# Side-chain replacements in a nanobody against an HTH araC/xylS-type domain-containing protein

Target sequence: MNKPKEFWIKNMVCNRCLKVIKQELQELEVTVLSLELGRLLVEAQKKTNNEIIDTVTSVLHANNFEIVQNEEEMLTERIKIILIEQLQELPLHIKVKTSELLASRLHKDYKTLSRLFSANQQTTIEKYFIKLKIEKVKELIQLKQHSFSDIGYLLDYSSVNHLSRQFKEVVGMSMTDYKNTGNWKRNFYDEII

Starting nanobody (VHH) sequence: QVQLVESGGGLVQAGDSLRLSCAASGLTFSDYVMGWFRQAPGREREFVASISTGGGTDYGTDSVKGRFAISRDNAKNTMYLQMNSLKPEDTAVYYCAAFKLISLNDVEDYWGQGTQVTVSS

Here is the predicted structure of the unmutated complex.
């Protein structure tokens, strides 16, 4: 019996393509044991290891994804996914600093993670997380169920003024103008970098 | 020292339900993707269901997905498979498995000894 193989996938940080990739792999006789953001676990009883790698690589390339090639790339993707996971449950409850969370989860000191992320992504972990939070703000504005003050609370801003400044810096317009446009531009998480 | 022990199998009638359990020891359970596989005599081992460290689930076929439900209790180091509306074709030995990434492109895997499920018509 062949051992299961795990693949990490560059910039697979949203759910829209997981179903297609799973279906295409299963049609090629590769069993998907787990498929989550950035992470794929497979087996194939009648394929060699090289055949599994070739099949997975081809399916990913056909869907505009690339396999992670080294540990530094893997850690970069893991950082992004941990941060995205923090935004799945609101209100955002930061029990520990982001630096402590990442260091604990990845078993690396934060200085190393910060340097690695900046080198591979051309932005800082902190700036990346701000952009993720602002994309969540855009989503909450579109839902029209929250005041700006409520949104600030949900995303752990110290005040609505703090949120407003950061929103304008990242988006280039005020939250009020954004709310009133009707033609809202959103970035999917895989587009933020 | 890692052990995965399945229980809850047995002989049942078509349409019945069973709940399988997999008790794990000797590992940090919350770090593992857990899965159920089955093998009927003369057939290849078949993937049934999996549950990730974060609780996401996958199922081998749409028929299984509509009838079977996988869950985990990290406090008890136990994974479960609830099997409803059982059919004679579900007759197999059911195996618990645990998977963890060791390094890039390498996966640590452990397997239980299996529990028999037999569904008579």

The site lay mainly on the target's strands, spanning Lys5 to Trp8 and Thr31 to Glu43, with its N-terminus and helical Lys22 alongside. The binder's framework residues Phe37 and Phe47 covered target Leu33, CDR2 reached target Lys22 and Glu36, and CDR3 ran along target Lys3 to Trp8. Numbering is sequential along each chain and follows no antibody scheme.

All structures and outcomes came from computation, and no affinity was measured. Each mutant was made from the running best and compared with it.

## D109K

D109K was strongly disfavored by the calculation. Asp109 in CDR3 had formed a salt bridge with target Lys3, and the mutant could not be placed reliably. Repulsion between the two lysines was a plausible cause.

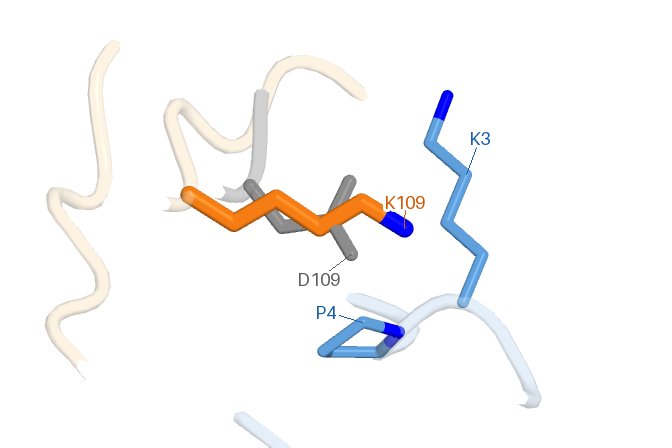
D109K is shown near target Lys3 and Pro4, with the old side chain gray, the new one orange and target residues blue. The close-ups each come from a single predicted structure, whose polar contacts are dashed; the text goes by what most predictions agree on, which may be fewer bonds.

## V107W

The V107W mutant was a much poorer predicted binder. Val107 in CDR3 had nestled against target Pro4, Lys5, Glu6 and Leu41, with a backbone hydrogen bond to Lys3. No dependable complex emerged with tryptophan, whose broad, rigid ring may not have fitted.

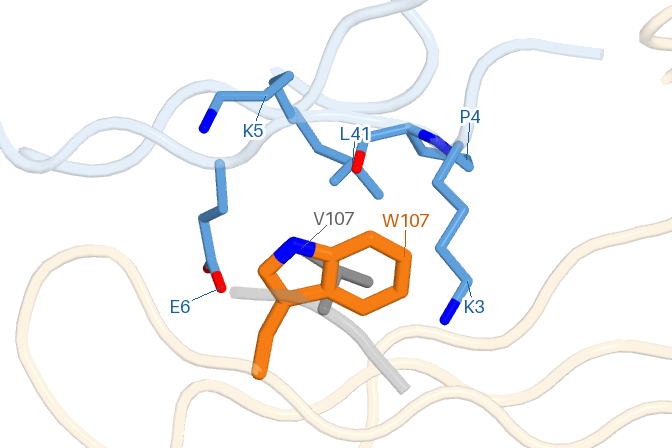
V107W is shown with target Lys3 to Glu6 and Leu41.

## D58T

D58T was expected to hurt binding. It removed the CDR2 carboxylate paired with target Lys22 and left the binding mode uncertain. Short, neutral threonine probably offered nothing in exchange.

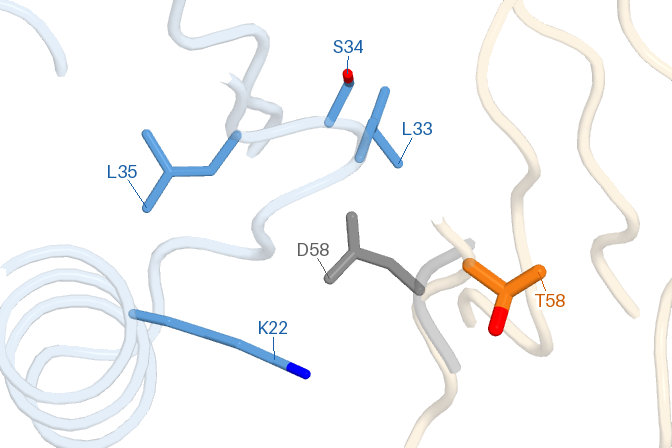
D58T is shown with target Lys22 and Leu33 to Leu35.

## D58E

The calculation favored D58E, which became the running best. Glutamate kept the salt bridge to target Lys22 and added packing against both Lys22 and Leu33, presumably through the reach of its extra methylene.

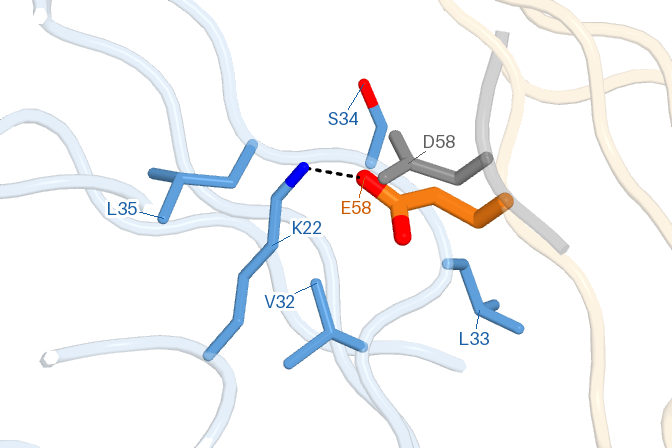
D58E is shown with target Lys22 and Val32 to Leu35.

## E58H

E58H left predicted binding about unchanged, and Glu58 stayed. Histidine gave up the salt bridge but rested against target Ser34 and Leu35, hydrogen-bonding to the Leu35 backbone. These strand contacts apparently made up for the lost charge pair.

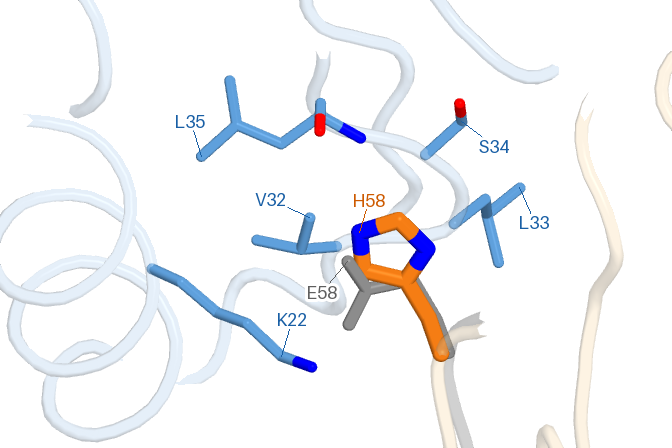
E58H is shown with target Lys22 and Val32 to Leu35.

## N105H

N105H made little difference to the prediction and was not kept. Asn105 in CDR3 had only grazed target Glu6, whereas histidine hydrogen-bonded to that residue's backbone and contacted target Phe7. Binder Val107 lost its backbone hydrogen bond to target Lys3, possibly offsetting the gain.

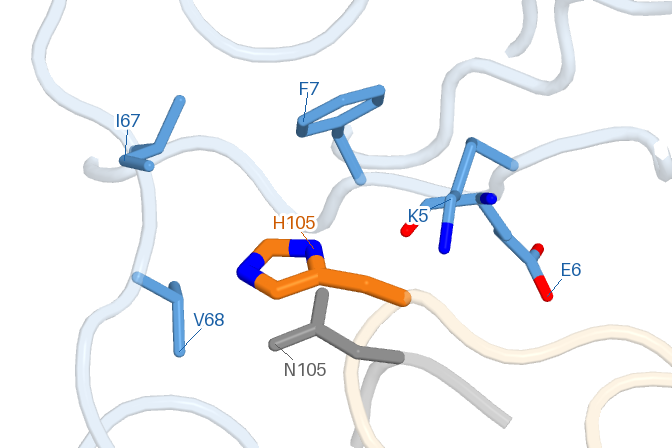
N105H is shown with target Lys5 to Phe7, Ile67 and Val68.

## T53E

T53E gave a better predicted binder and was carried forward with D58E. Thr53 in CDR2 had scarcely reached target Arg39, but glutamate formed a salt bridge with it. That attraction seemed to outweigh the nearby negative charge of target Glu36.

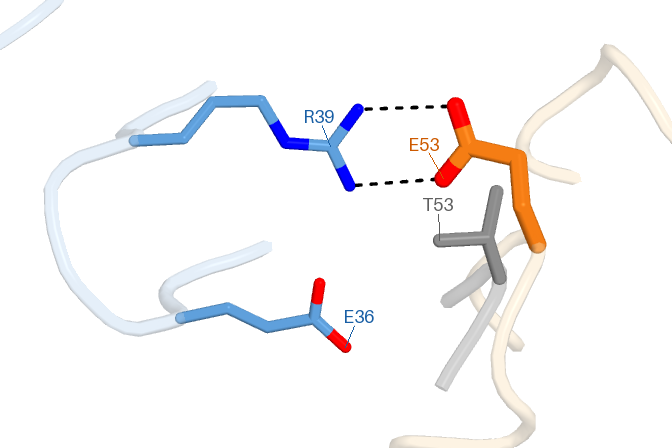
T53E is shown with target Glu36 and Arg39.

## V107P

V107P was expected to help and joined the running best. Proline touched the same target residues as valine: Pro4, Lys5, Glu6 and Leu41. Elsewhere in CDR3, Leu101 gained packing against target Arg39 and Leu41, and binder Ile102 gained a backbone hydrogen bond to target Glu6. Proline's restricted backbone may have settled the loop into a closer fit.

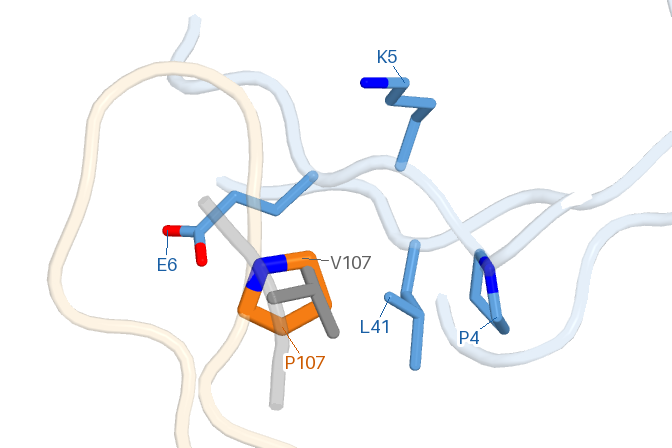
V107P is shown with target Pro4 to Glu6 and Leu41.

## P107R

The calculation rated P107R about level with the running best, so Pro107 remained. Arginine exchanged proline's packing for a hydrogen bond to the backbone of target Pro4. Binder Ile102 and Ser103 lost hydrogen bonds to target Glu6, while Ser103 bonded to target Glu71 and binder Leu104 met target Trp8, suggesting a compensating rearrangement.

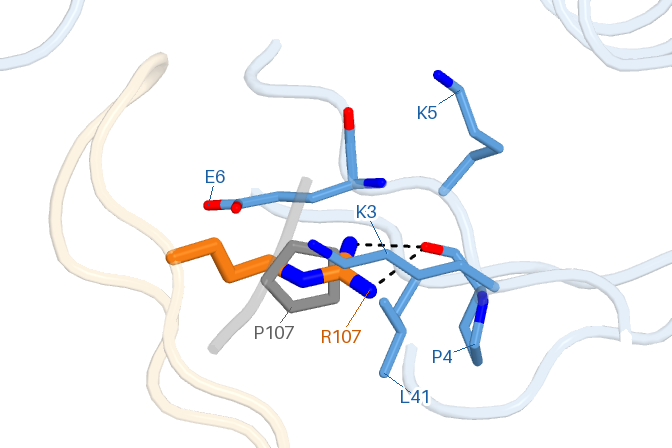
P107R is shown with target Lys3 to Glu6 and Leu41.

## P107S

P107S was disfavored by the calculation. Serine lost proline's packing and merely brushed target Lys3. The binder's Leu101 and Ile102 contacts that had arrived with proline also disappeared. New loop contacts with target Glu6, Trp8 and Gln69 apparently fell short of replacing them.

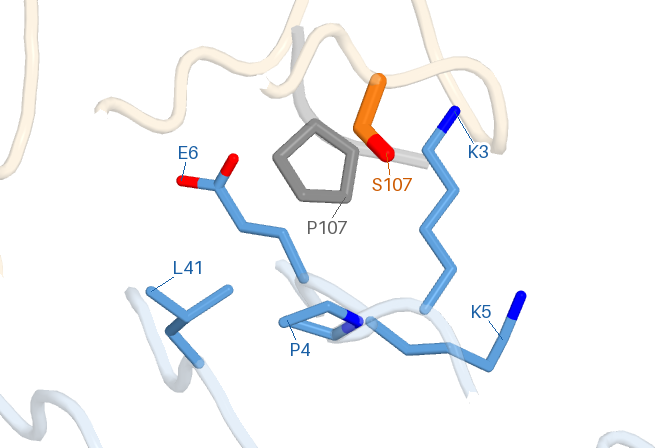
P107S is shown with target Lys3 to Glu6 and Leu41.

## D109Y

D109Y was roughly neutral in the calculation and was not adopted. Tyrosine traded the salt bridge with target Lys3 for packing against Lys3 and Pro4. The penalty for lysine here therefore probably reflected more than the loss of an acid.

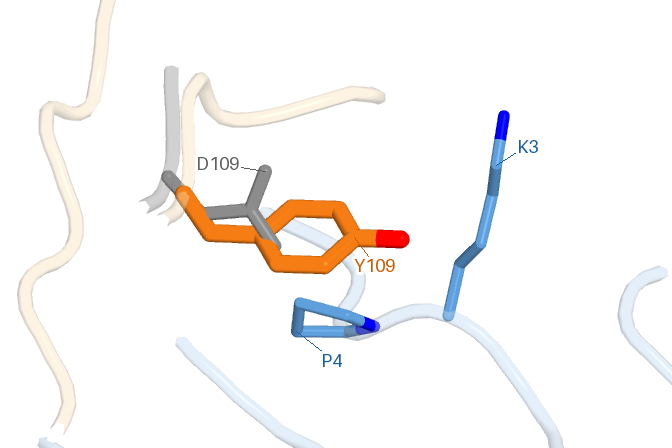
D109Y is shown with target Lys3 and Pro4.

## E58D

The reversion E58D changed predicted binding little, and Glu58 was retained. Aspartate still paired with target Lys22 and, in place of glutamate's packing, hydrogen-bonded to the backbone of target Leu35. Glutamate's earlier advantage thus seemed to depend on the surrounding design, which now included T53E/V107P.

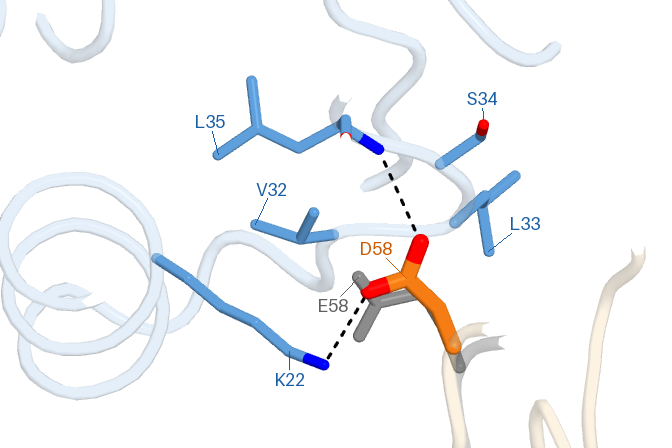
E58D is shown with target Lys22 and Val32 to Leu35.

## L104D

L104D produced a poorer predicted binder. Leu104 in CDR3 had lain against target Asn70 and Met74. Aspartate instead made a backbone hydrogen bond to target Glu6, and binder Asn105 also gained a bond there, but binder Ser103 lost bonds to target Glu6 and Trp8. The new polar contacts were probably a poor substitute for leucine's nonpolar surface.

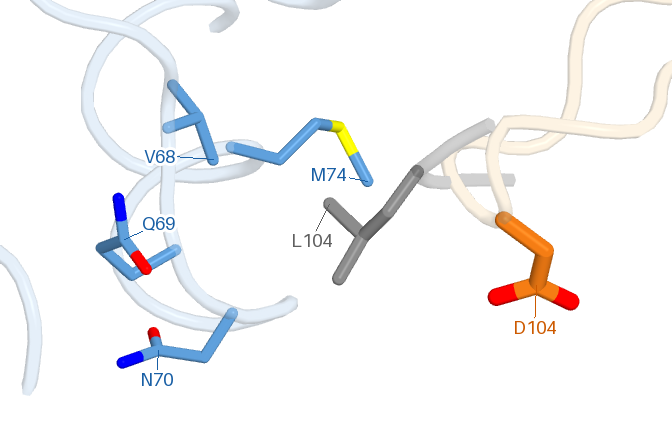
L104D is shown with target Val68 to Asn70 and Met74.

## L101F

L101F was expected neither to help nor to hurt appreciably, and Leu101 stayed. Phenylalanine preserved this CDR3 position's contacts with target Glu6, Arg39 and Leu41 and added Trp8 and Leu40. In a possible trade-off, binder Leu104 left target Met74 and binder Ser103 lost a hydrogen bond to target Glu6.

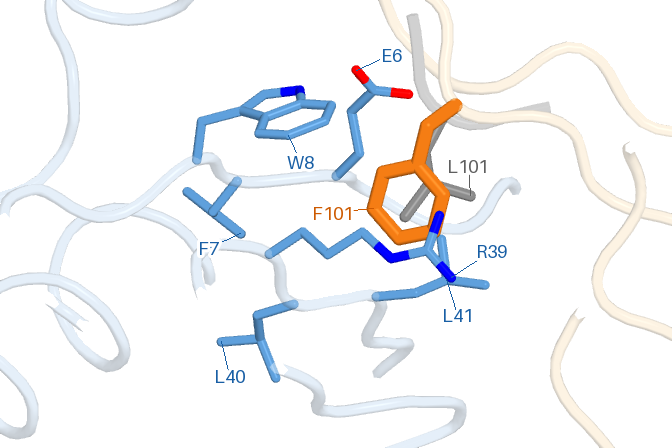
L101F is shown with target Glu6 to Trp8 and Arg39 to Leu41.

## S50Y

The calculation heavily disfavored S50Y. Ser50 in CDR2 had hydrogen-bonded to the backbone of target Leu33, and the mutant yielded no trustworthy arrangement of the two chains. A position so close to the target strand probably lacked room for an aromatic ring.

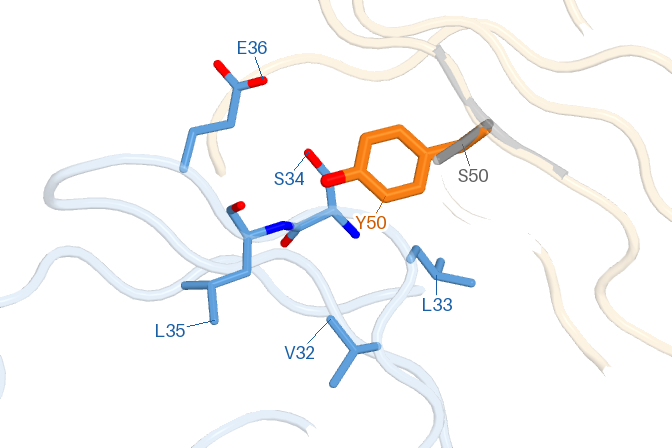
S50Y is overlaid on the earlier design's pose, with target Val32 to Glu36.

## E58K

E58K was expected to hurt binding severely. Glu58 had paired with target Lys22 and contacted Leu33, whereas the lysine mutant could not be positioned with confidence. Since histidine had been tolerated, a full positive charge facing Lys22 was the likely problem.

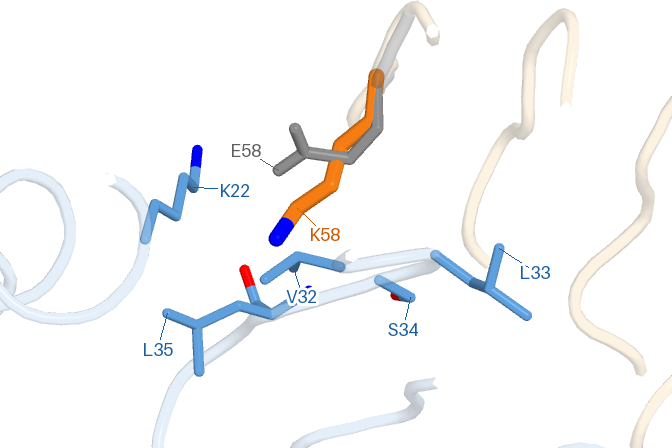
E58K is overlaid on the earlier design's pose, with target Lys22 and Val32 to Leu35.

## L101Q

The L101Q mutant was a poorer predicted binder. Glutamine still contacted target Glu6 and Leu41 but no longer Arg39. Binder Arg45 also lost its salt bridge to target Glu43, and binder Ser103 its backbone bond to target Glu6, although binder Val33 newly touched target Ser34. Together with L101F, this suggested a preference for a hydrophobic side chain.

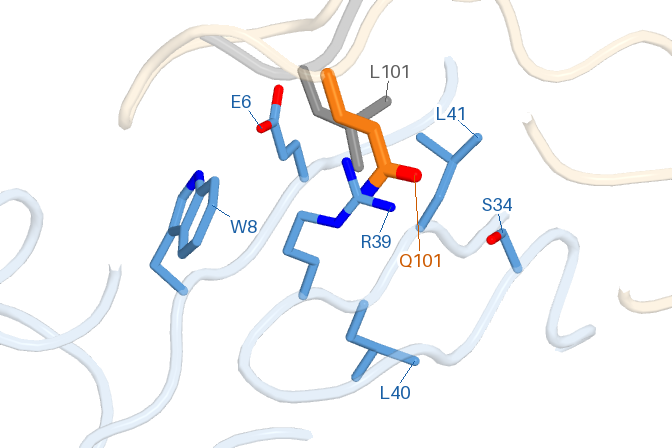
L101Q is shown with target Glu6, Trp8, Ser34 and Arg39 to Leu41.

## F99M

Predicted binding stayed about the same with F99M, which was not kept. Methionine covered target Pro4 and Leu41 as Phe99 in CDR3 had, so either nonpolar side chain seemed adequate. New framework contacts with target Asn2, Pro4 and Lys46 brought no clear benefit, and binder Ser103 lost a hydrogen bond to target Glu6.

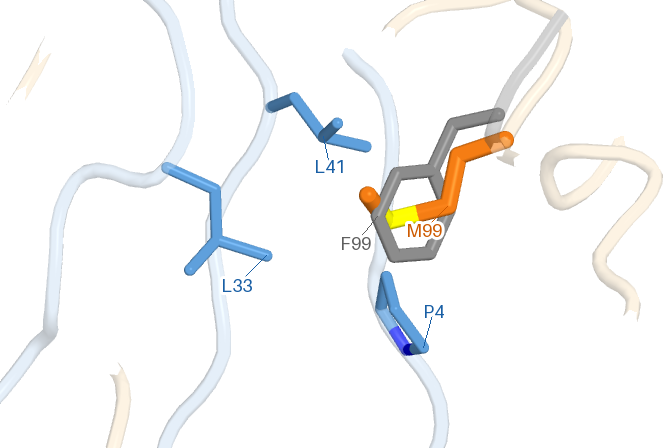
F99M is shown with target Pro4, Leu33 and Leu41.

## T53E/D58E/V107P

The best design overall carried T53E/D58E/V107P. It was a far better predicted binder than the starting nanobody, although confidence in its modelled interface was only moderate.

Final sequence: QVQLVESGGGLVQAGDSLRLSCAASGLTFSDYVMGWFRQAPGREREFVASISEGGGTEYGTDSVKGRFAISRDNAKNTMYLQMNSLKPEDTAVYYCAAFKLISLNDPEDYWGQGTQVTVSS

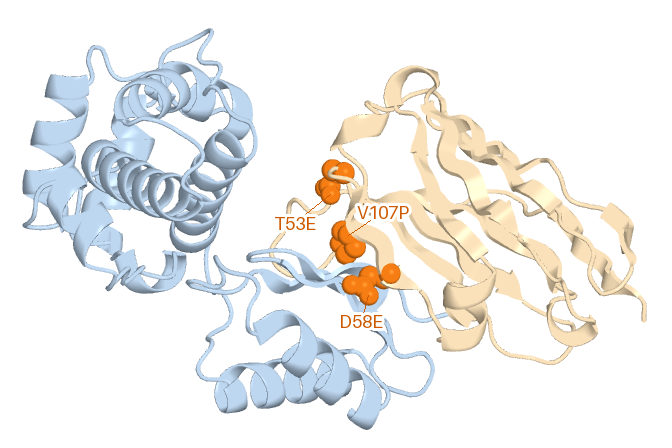
The whole final complex is shown with the target pale blue, the binder pale orange and the T53E/D58E/V107P side chains as orange spheres.

In the model, the binder's Phe37 and Phe47 covered target Leu33, while its Phe99, Leu101 and Pro107 gathered around target Leu41. CDR3 residues 102, 103 and 105 hydrogen-bonded to target Glu6. Binder Glu53, Glu58, Asp106 and Asp109 paired with target Arg39, Lys22, Lys5 and Lys3, respectively, and binder Arg45 with target Glu43.

The predictions favored glutamate at binder position 53 and an acid at 58, though histidine at 58 or tyrosine at 109 could trade a salt bridge for other contacts. They also favored small serine at 50, hydrophobic side chains at 101 and 104, and proline at 107, where arginine did about as well. Position 99 accepted phenylalanine or methionine. They argued against lysine opposite target Lys3 or Lys22, bulky aromatics at binder positions 50 and 107, threonine at 58, and the polar replacements glutamine at 101, aspartate at 104 and serine at 107.